# Designing a minibinder for TSI2

The target is TSI2 from Pseudomonas aeruginosa: MGSSHHHHHHSSGLVPRGSHMMNLKPQTLMVAIQCVAARTRELDAQLQNDDPQNAAELEQLLVGYDLAADDLKNAYEQALGQYSGLPPYDRLIEEPAS

The starting binder has 85 residues: SPPSLEMLDDYRVFVEFVIAWLKGLGPPFAELVPQYEELLEELKALRASGREPTKEQIKELHEEFAEKRRELVAKVQEVNRAAAQ

Backbone model:
């Protein structure tokens, strides 16, 4: 009694999610994270200045930058699960020493 | 009008837009509406005085906006996690 069923099909539920690093390289994510963090600090500094003329526009831009930083953080946390030796996210967004 | 009074008007318009946007999205974003409505009333009160806000009042406003941004980002994260399930 032989079951000669060939098993040809792939399980269709396995979609590359977070396990495929080919979306963005960890180095690219780190650079982008640092650039977004630096620009966010610049925009915050402009808000602290005594010229209120663009303040609402700066707040609107900051919403966009904070949302982008969140997306990048989520992607980086996935990279931390796939690569060893990457620095923690908080180290990437630290303000450089004076 | 002085630039800092124009800033209050610009902030009011921005907050009114955010409130309408959050209401249109519905739950769970609509949960943020009451705190933005509180901020809106503060802006209206400052504007109604007709005096330019002090540097301290401006700093407090920026801190409130920063807090609201953090909470908005957190809500987006909550929605994104739920959608991924």
């Amino acid at each position: 009694m032989g079951s000669s069923h060939h098993h040809h099909h792939h399980s269709s539920g396995l979609v590359p999610r977070g396990s495929h690093m080919m979306n963005l390289k960890p180095q690219t994510l780190m650079v982008a994270i640092q650039c977004v963090a630096a620009r966010t600090r610049e925009l915050d500094a402009q808000l602290q200045n005594d010229d209120p003329q663009n303040a609402a526009e700066l707040e609107q831009l900051l919403v966009g930058y904070d949302l982008a930083a969140d997306d990048l953080k989520n992607a980086y946390e996935q990279a931390l699960g796939q690569y060893s030796g990457l620095p923690p996210y908080d180290r990437l967004i630290e303000e450089p020493a004076s | 009008s002085p630039p800092s009074l124009e800033m209050l008007d610009d902030y009011r318009v921005f907050v009114e837009f955010v409130i309408a946007w959050l209401k249109g999205l519905g739950p769970p974003f609509a949960e943020l509406v009451p705190q933005y409505e509180e901020l809106l009333e503060e802006l209206k009160a400052l504007r109604a005085s007709g005096r330019e806000p002090t540097k301290e009042q401006i700093k407090e406003l920026h801190e409130e906006f920063a807090e609201k941004r953090r909470e908005l980002v957190a809500k987006v994260q909550e929605v994104n996690r739920a959608a991924a399930q």

The site on TSI2 is mostly helical, with acidic residues (D44, E59, D66, D70) among nonpolar ones (L47, A55, A56, L62, V63, L67). The binder meets it with helices 1 and 3.

Every verdict on binding is computed from structures that are themselves predicted; nothing is measured. Substitutions are always in the binder, and each mutant is built on and compared with the baseline, the best design so far.

## Mutant 1

After Y11F, is the binder predicted to bind more or less avidly? Apparently neither, so the baseline stays. In helix 1, F11 rests against target A55, A56 and E59 just as Y11 does, suggesting that the hydroxyl adds little. Elsewhere, binder V76 loses contact with target L67.

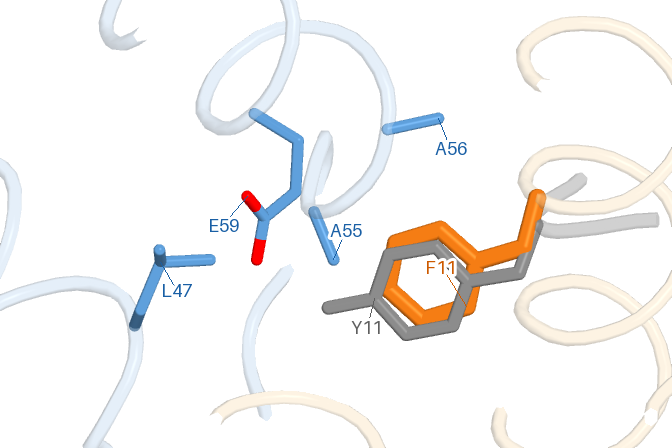
Y11F beside target L47, A55, A56 and E59, with the old side chain gray, the new one orange and target residues blue. Only one of the repeated predictions is pictured each time, with dashes for its possible hydrogen bonds; the text follows the consensus of the predictions, so the two can differ.

## Mutant 2

Would V76I be a step backward? Yes, predicted binding worsens. V76, in helix 3, lies against target L67. Isoleucine adds just one carbon, yet the mutant has no reliable binding pose, so space here may be tight.

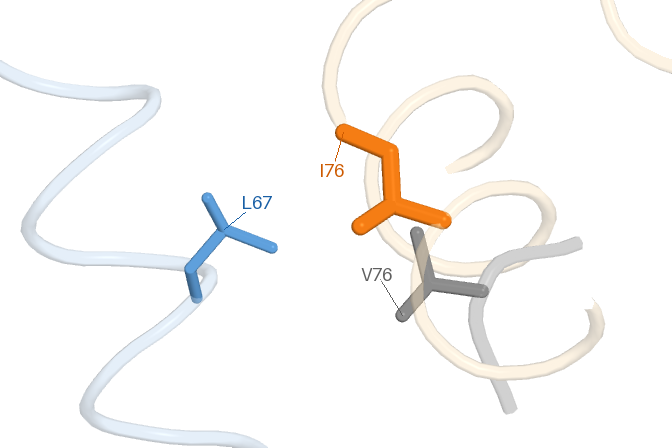
V76I with target L67.

## Mutant 3

Is V76T expected to enhance or reduce affinity? To enhance it greatly, making this the new baseline. Threonine trades the packing against target L67 for a hydrogen bond to target D70. A valine-sized residue with a hydroxyl plausibly suits this acidic neighbor. The gain comes despite binder H62 losing its hydrogen bond to the backbone of target L47.

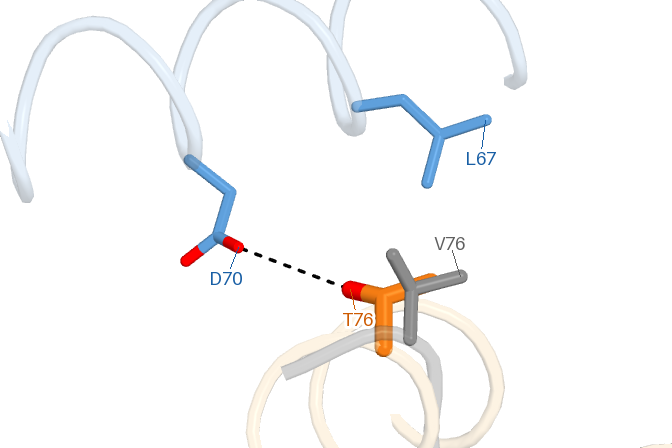
V76T with target L67 and D70.

## Mutant 4

After F65L, does the modelled binder hold on more or less avidly? Far less, it seems. The F65 ring in helix 3 lies against target E59, and with leucine no dependable pose emerges. In this baseline, the smaller side chain may leave the interface or the binder's core underfilled.

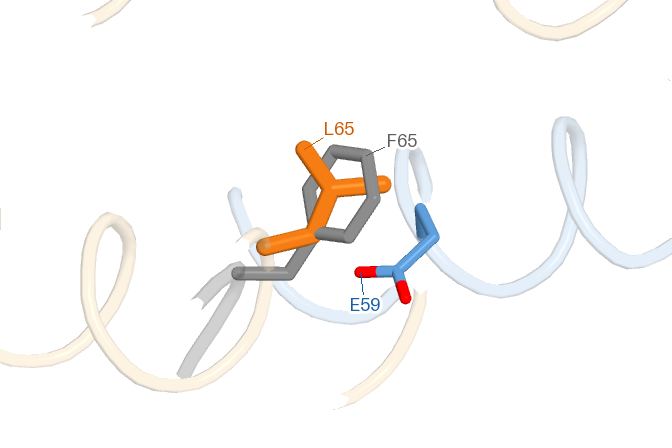
F65L with target E59.

## Mutant 5

Would V73L set the binder back? Yes, predicted binding is much weaker. V73, in helix 3, touches target D66 and D70, whereas leucine keeps only D70. Compact valine probably fits between the two better.

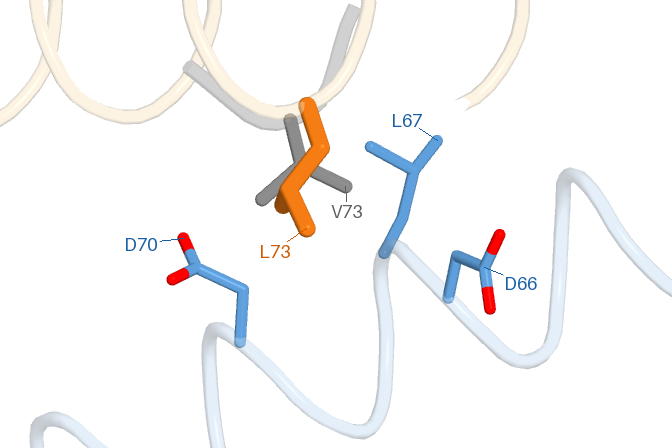
V73L with target D66, L67 and D70.

## Mutant 6

Should we expect Q77D to raise or lower affinity? To raise it, and it joins the baseline. Q77, in helix 3, packs against and hydrogen-bonds to target D70, while D77 bonds to target N74 instead. The new bond may outweigh the repulsion from nearby D70, though the contacts alone would hardly suggest a gain.

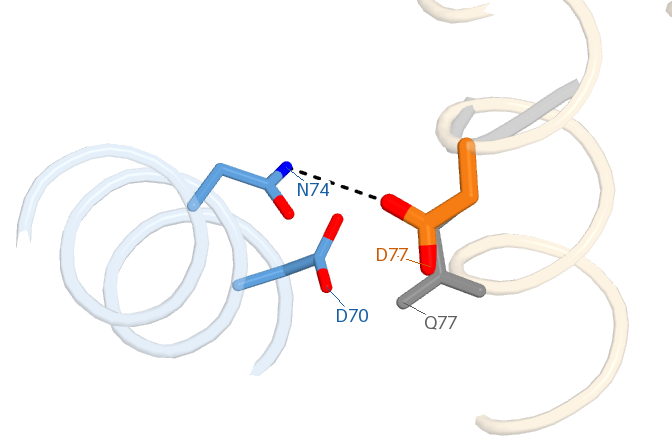
Q77D with target D70 and N74.

## Mutant 7

With T76I, is predicted binding more or less avid? Much less. In the current baseline T76 only grazes target L67, yet isoleucine again leaves no credible pose. Since it fares worse than both valine and threonine, bulk is the likely problem.

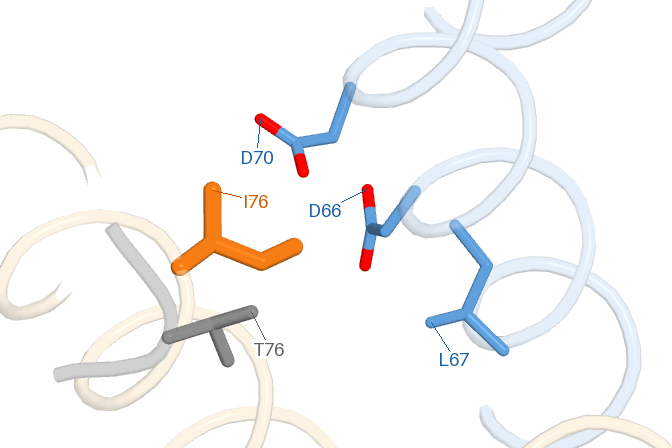
T76I with target D66, L67 and D70.

## Mutant 8

Would D10M/Y11K/V73Y be a step backward? Yes, a large one in the prediction, with no trustworthy pose. Binder D10 only brushes target Q53 and A56, but Y11 and V73 both pack into the site. A charge at 11 or a big ring at 73 could disrupt that fit; this mutant cannot separate the causes.

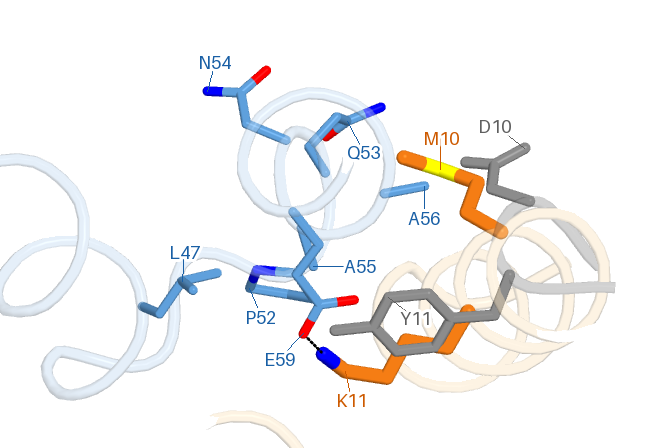
Y11K and D10M with target L47, P52, Q53, N54, A55, A56 and E59.

## Mutant 9

Is Y11L/F17R/F65L expected to enhance or reduce affinity? To enhance it, and all three substitutions carry forward. L11 keeps only target A56 of tyrosine's partners, L65 still meets target E59, and position 17 in helix 1 has no stable contact before or after. Binder F14 now reaches target V63, and binder H62 packs against and hydrogen-bonds to E59.

A smaller residue at 11 may let the helices settle differently, but no single substitution can take the credit. F65L, very costly alone, evidently depends on its context.

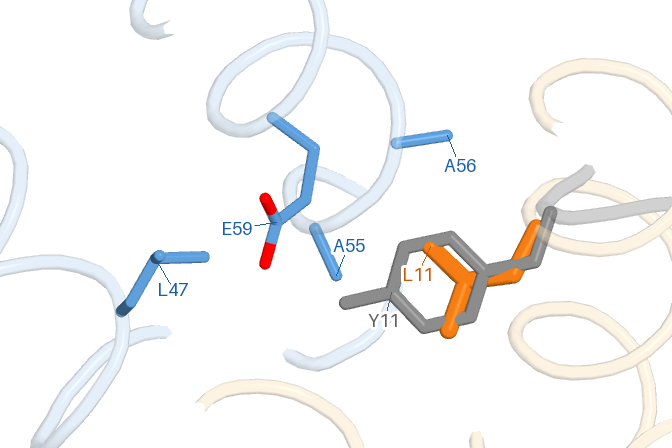
Y11L with target L47, A55, A56 and E59.

## Mutant 10

After F14L, is the binder predicted to bind more or less avidly? Far less. F14, in helix 1, spans target E59, Q60 and V63, and leucine reaches only the first two. The ring's broad surface probably matters more than any one contact.

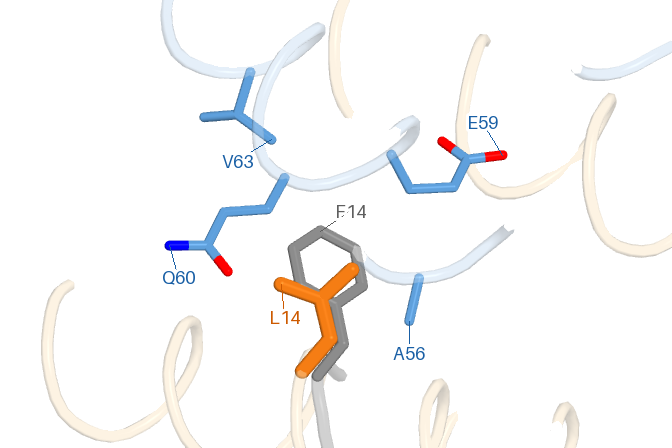
F14L with target A56, E59, Q60 and V63.

## Mutant 11

Would F14A/L65N/R69E/V73G lose ground? Yes, predicted binding falls sharply, and no convincing pose remains. In helix 3, R69 forms salt bridges with target D44, E59 and D66, so glutamate would face three like charges. The other substitutions strip nonpolar surface from positions touching target E59, Q60, V63, D66 and D70. Any of the four could contribute.

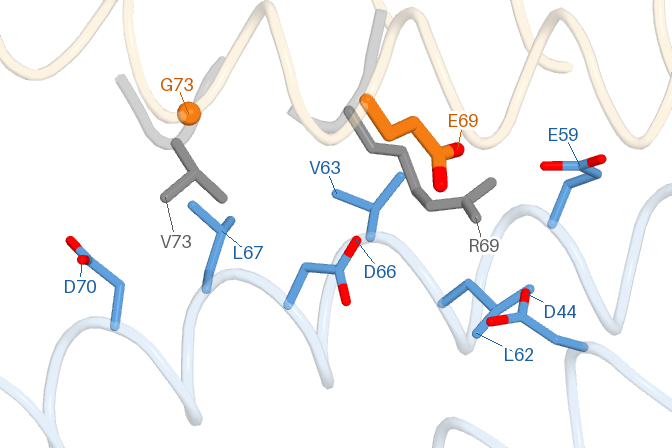
R69E and V73G laid onto the baseline pose, with target D44, E59, L62, V63, D66, L67 and D70.

## Mutant 12

Is L11M/F14H/L72I expected to strengthen or weaken binding? To weaken it greatly, leaving the pose uncertain. All three alter packing: binder L11 on target A56, F14 on target E59, Q60 and V63, and L72 on target L67. The smaller, more polar histidine is a suspect given F14L, but it is not tested alone.

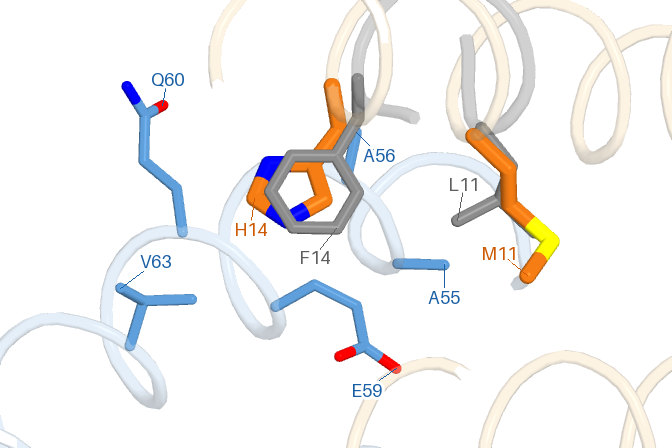
F14H and L11M with target A55, A56, E59, Q60 and V63.

## Mutant 13

After V13E/F29Y/L65F/K68L, is modelled binding more or less avid? More avid, it seems, and this becomes the baseline. The restored F65 meets target E59 as leucine does. Binder positions 13, 29 and 68, one in each helix, make no lasting target contact before or after, and binder F14 loses target V63. The contacts do not explain the gain, which may arise within the binder's own fold.

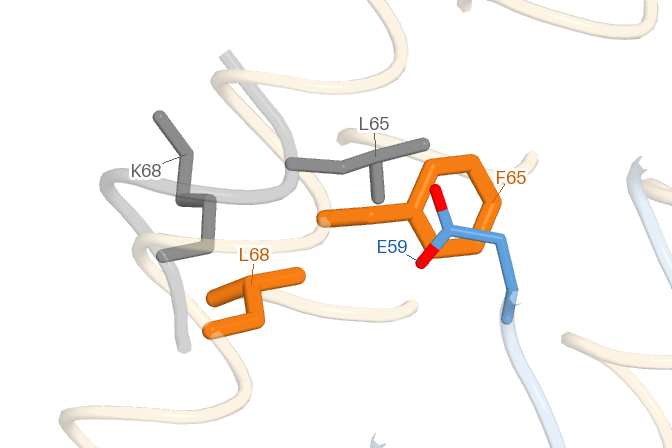
L65F and K68L with target E59.

## Mutant 14

Would P3L/R17A/K55L/R69A be a step backward? Yes, a long one by prediction, with no reliable pose. Binder P3 and K55 merely skim target P52 and D50, respectively. Binder R17 now hydrogen-bonds to target Q60, and R69 holds three salt bridges. Alanine can do neither job, so the lost arginines are the likeliest cause.

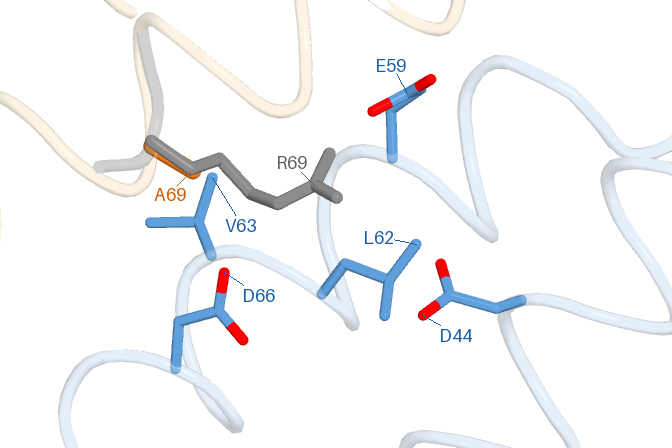
R69A laid onto the baseline pose, with target D44, E59, L62, V63 and D66.

## Mutant 15

Is P3Q/K59Y/R69E/D77E expected to enhance or reduce affinity? To reduce it severely, again without a dependable pose. Binder P3 and K59 have little or no target contact, while lengthening D77 could disturb its bond to target N74. Reversing the charge at 69, amid the target's acids, is the most plausible culprit.

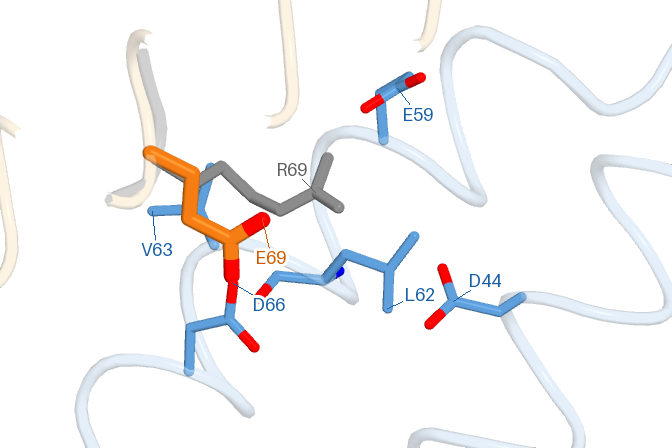
R69E laid onto the baseline pose, with target D44, E59, L62, V63 and D66.

## Mutant 16

With L11R, does the modelled binder bind more or less avidly? Far less. Arginine leaves target A56, packs against A55 and E59, and forms a salt bridge with E59. Binder S4, F14 and H62 gain contacts with target D51, A56 and D44, respectively, but binder M7 loses A55 and H62 loses its hydrogen bond to E59. The new charge may compete for an acid that is already well paired.

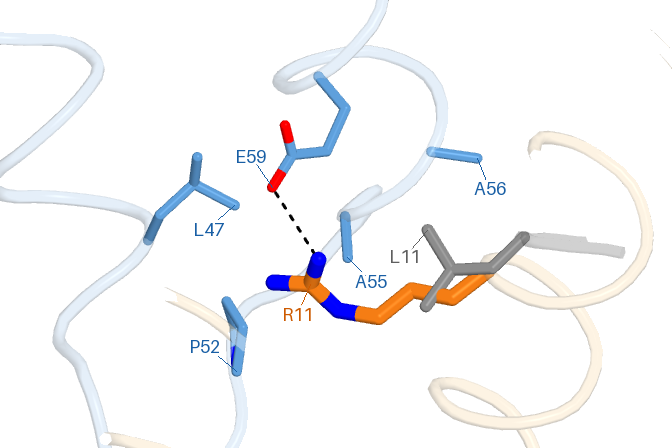
L11R with target L47, P52, A55, A56 and E59.

## Mutant 17

Would P3K/L11K/D77Y set the binder back? Yes, predicted binding worsens greatly. K3 touches target D51, and K11 trades target A56 for A55 and a salt bridge to E59. Y77 rests against target N74 without the hydrogen bond. Binder H62 again loses its bond to E59, and binder L72 leaves target L67. The echo of L11R suggests a cost of positive charge at 11, though the other substitutions may share the blame.

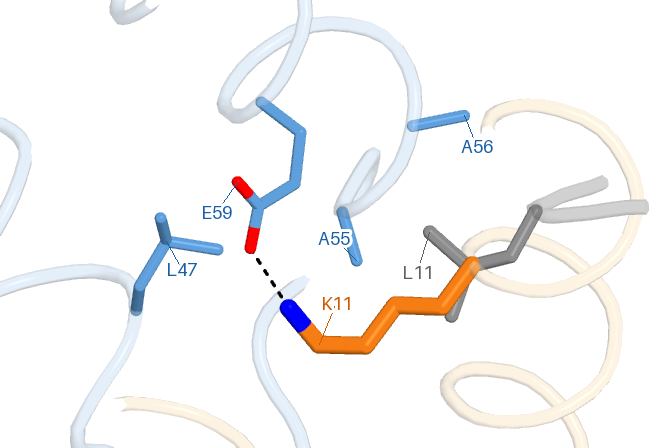
L11K with target L47, A55, A56 and E59.

## Mutant 18

Is R69G expected to raise or lower affinity? To lower it drastically, with no credible pose left. Glycine gives up the salt bridges to target D44, E59 and D66 and the packing against target L62 and V63, and it may also loosen helix 3. Here the loss traces to position 69 alone.

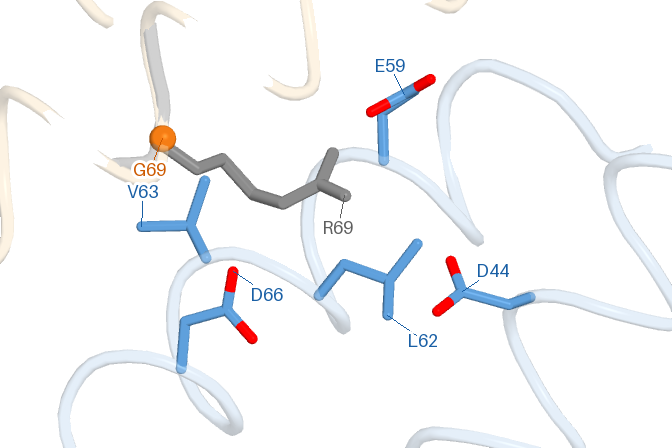
R69G laid onto the baseline pose, with target D44, E59, L62, V63 and D66.

## The resulting design

The best design is mutant 13, which carries Y11L/V13E/F17R/F29Y/K68L/V76T/Q77D. It has a confidently modelled interface and is predicted to bind far better than the start.

Its sequence is: SPPSLEMLDDLREFVERVIAWLKGLGPPYAELVPQYEELLEELKALRASGREPTKEQIKELHEEFAELRRELVAKTDEVNRAAAQ

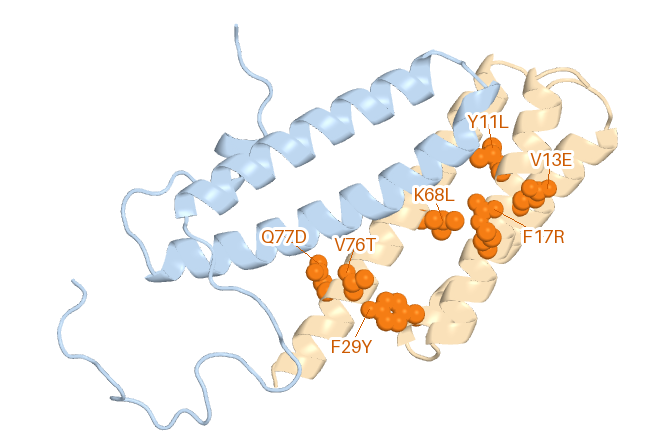
The final complex, with the target pale blue, the binder pale orange and side chains that differ from the start as orange spheres.

## What TSI2 wants from a binder

The predictions favor arginine at binder position 69, where its charge meets target D44, E59 and D66 and its stem lies along L62 and V63. Every mutant that replaces it fares far worse.

Around it, they favor closely fitted nonpolar side chains: phenylalanine at 14 against target E59 and Q60, valine at 73 between target D66 and D70, and phenylalanine at 65, where leucine works only alongside other substitutions. Position 11 suits an uncharged residue, such as leucine on target A56. Binder M7 and L72 supply further packing.

For polar contacts, the predictions favor a small threonine at 76 and aspartate at 77, which bonds to target N74. Binder H62 and R17 add hydrogen bonds to target E59 and Q60, though neither is tested alone.

They disfavor extra bulk at 73 or 76, loss of the phenyl ring at 14, and positive charge at 11, where even a new salt bridge to this acidic target comes with much weaker predicted binding.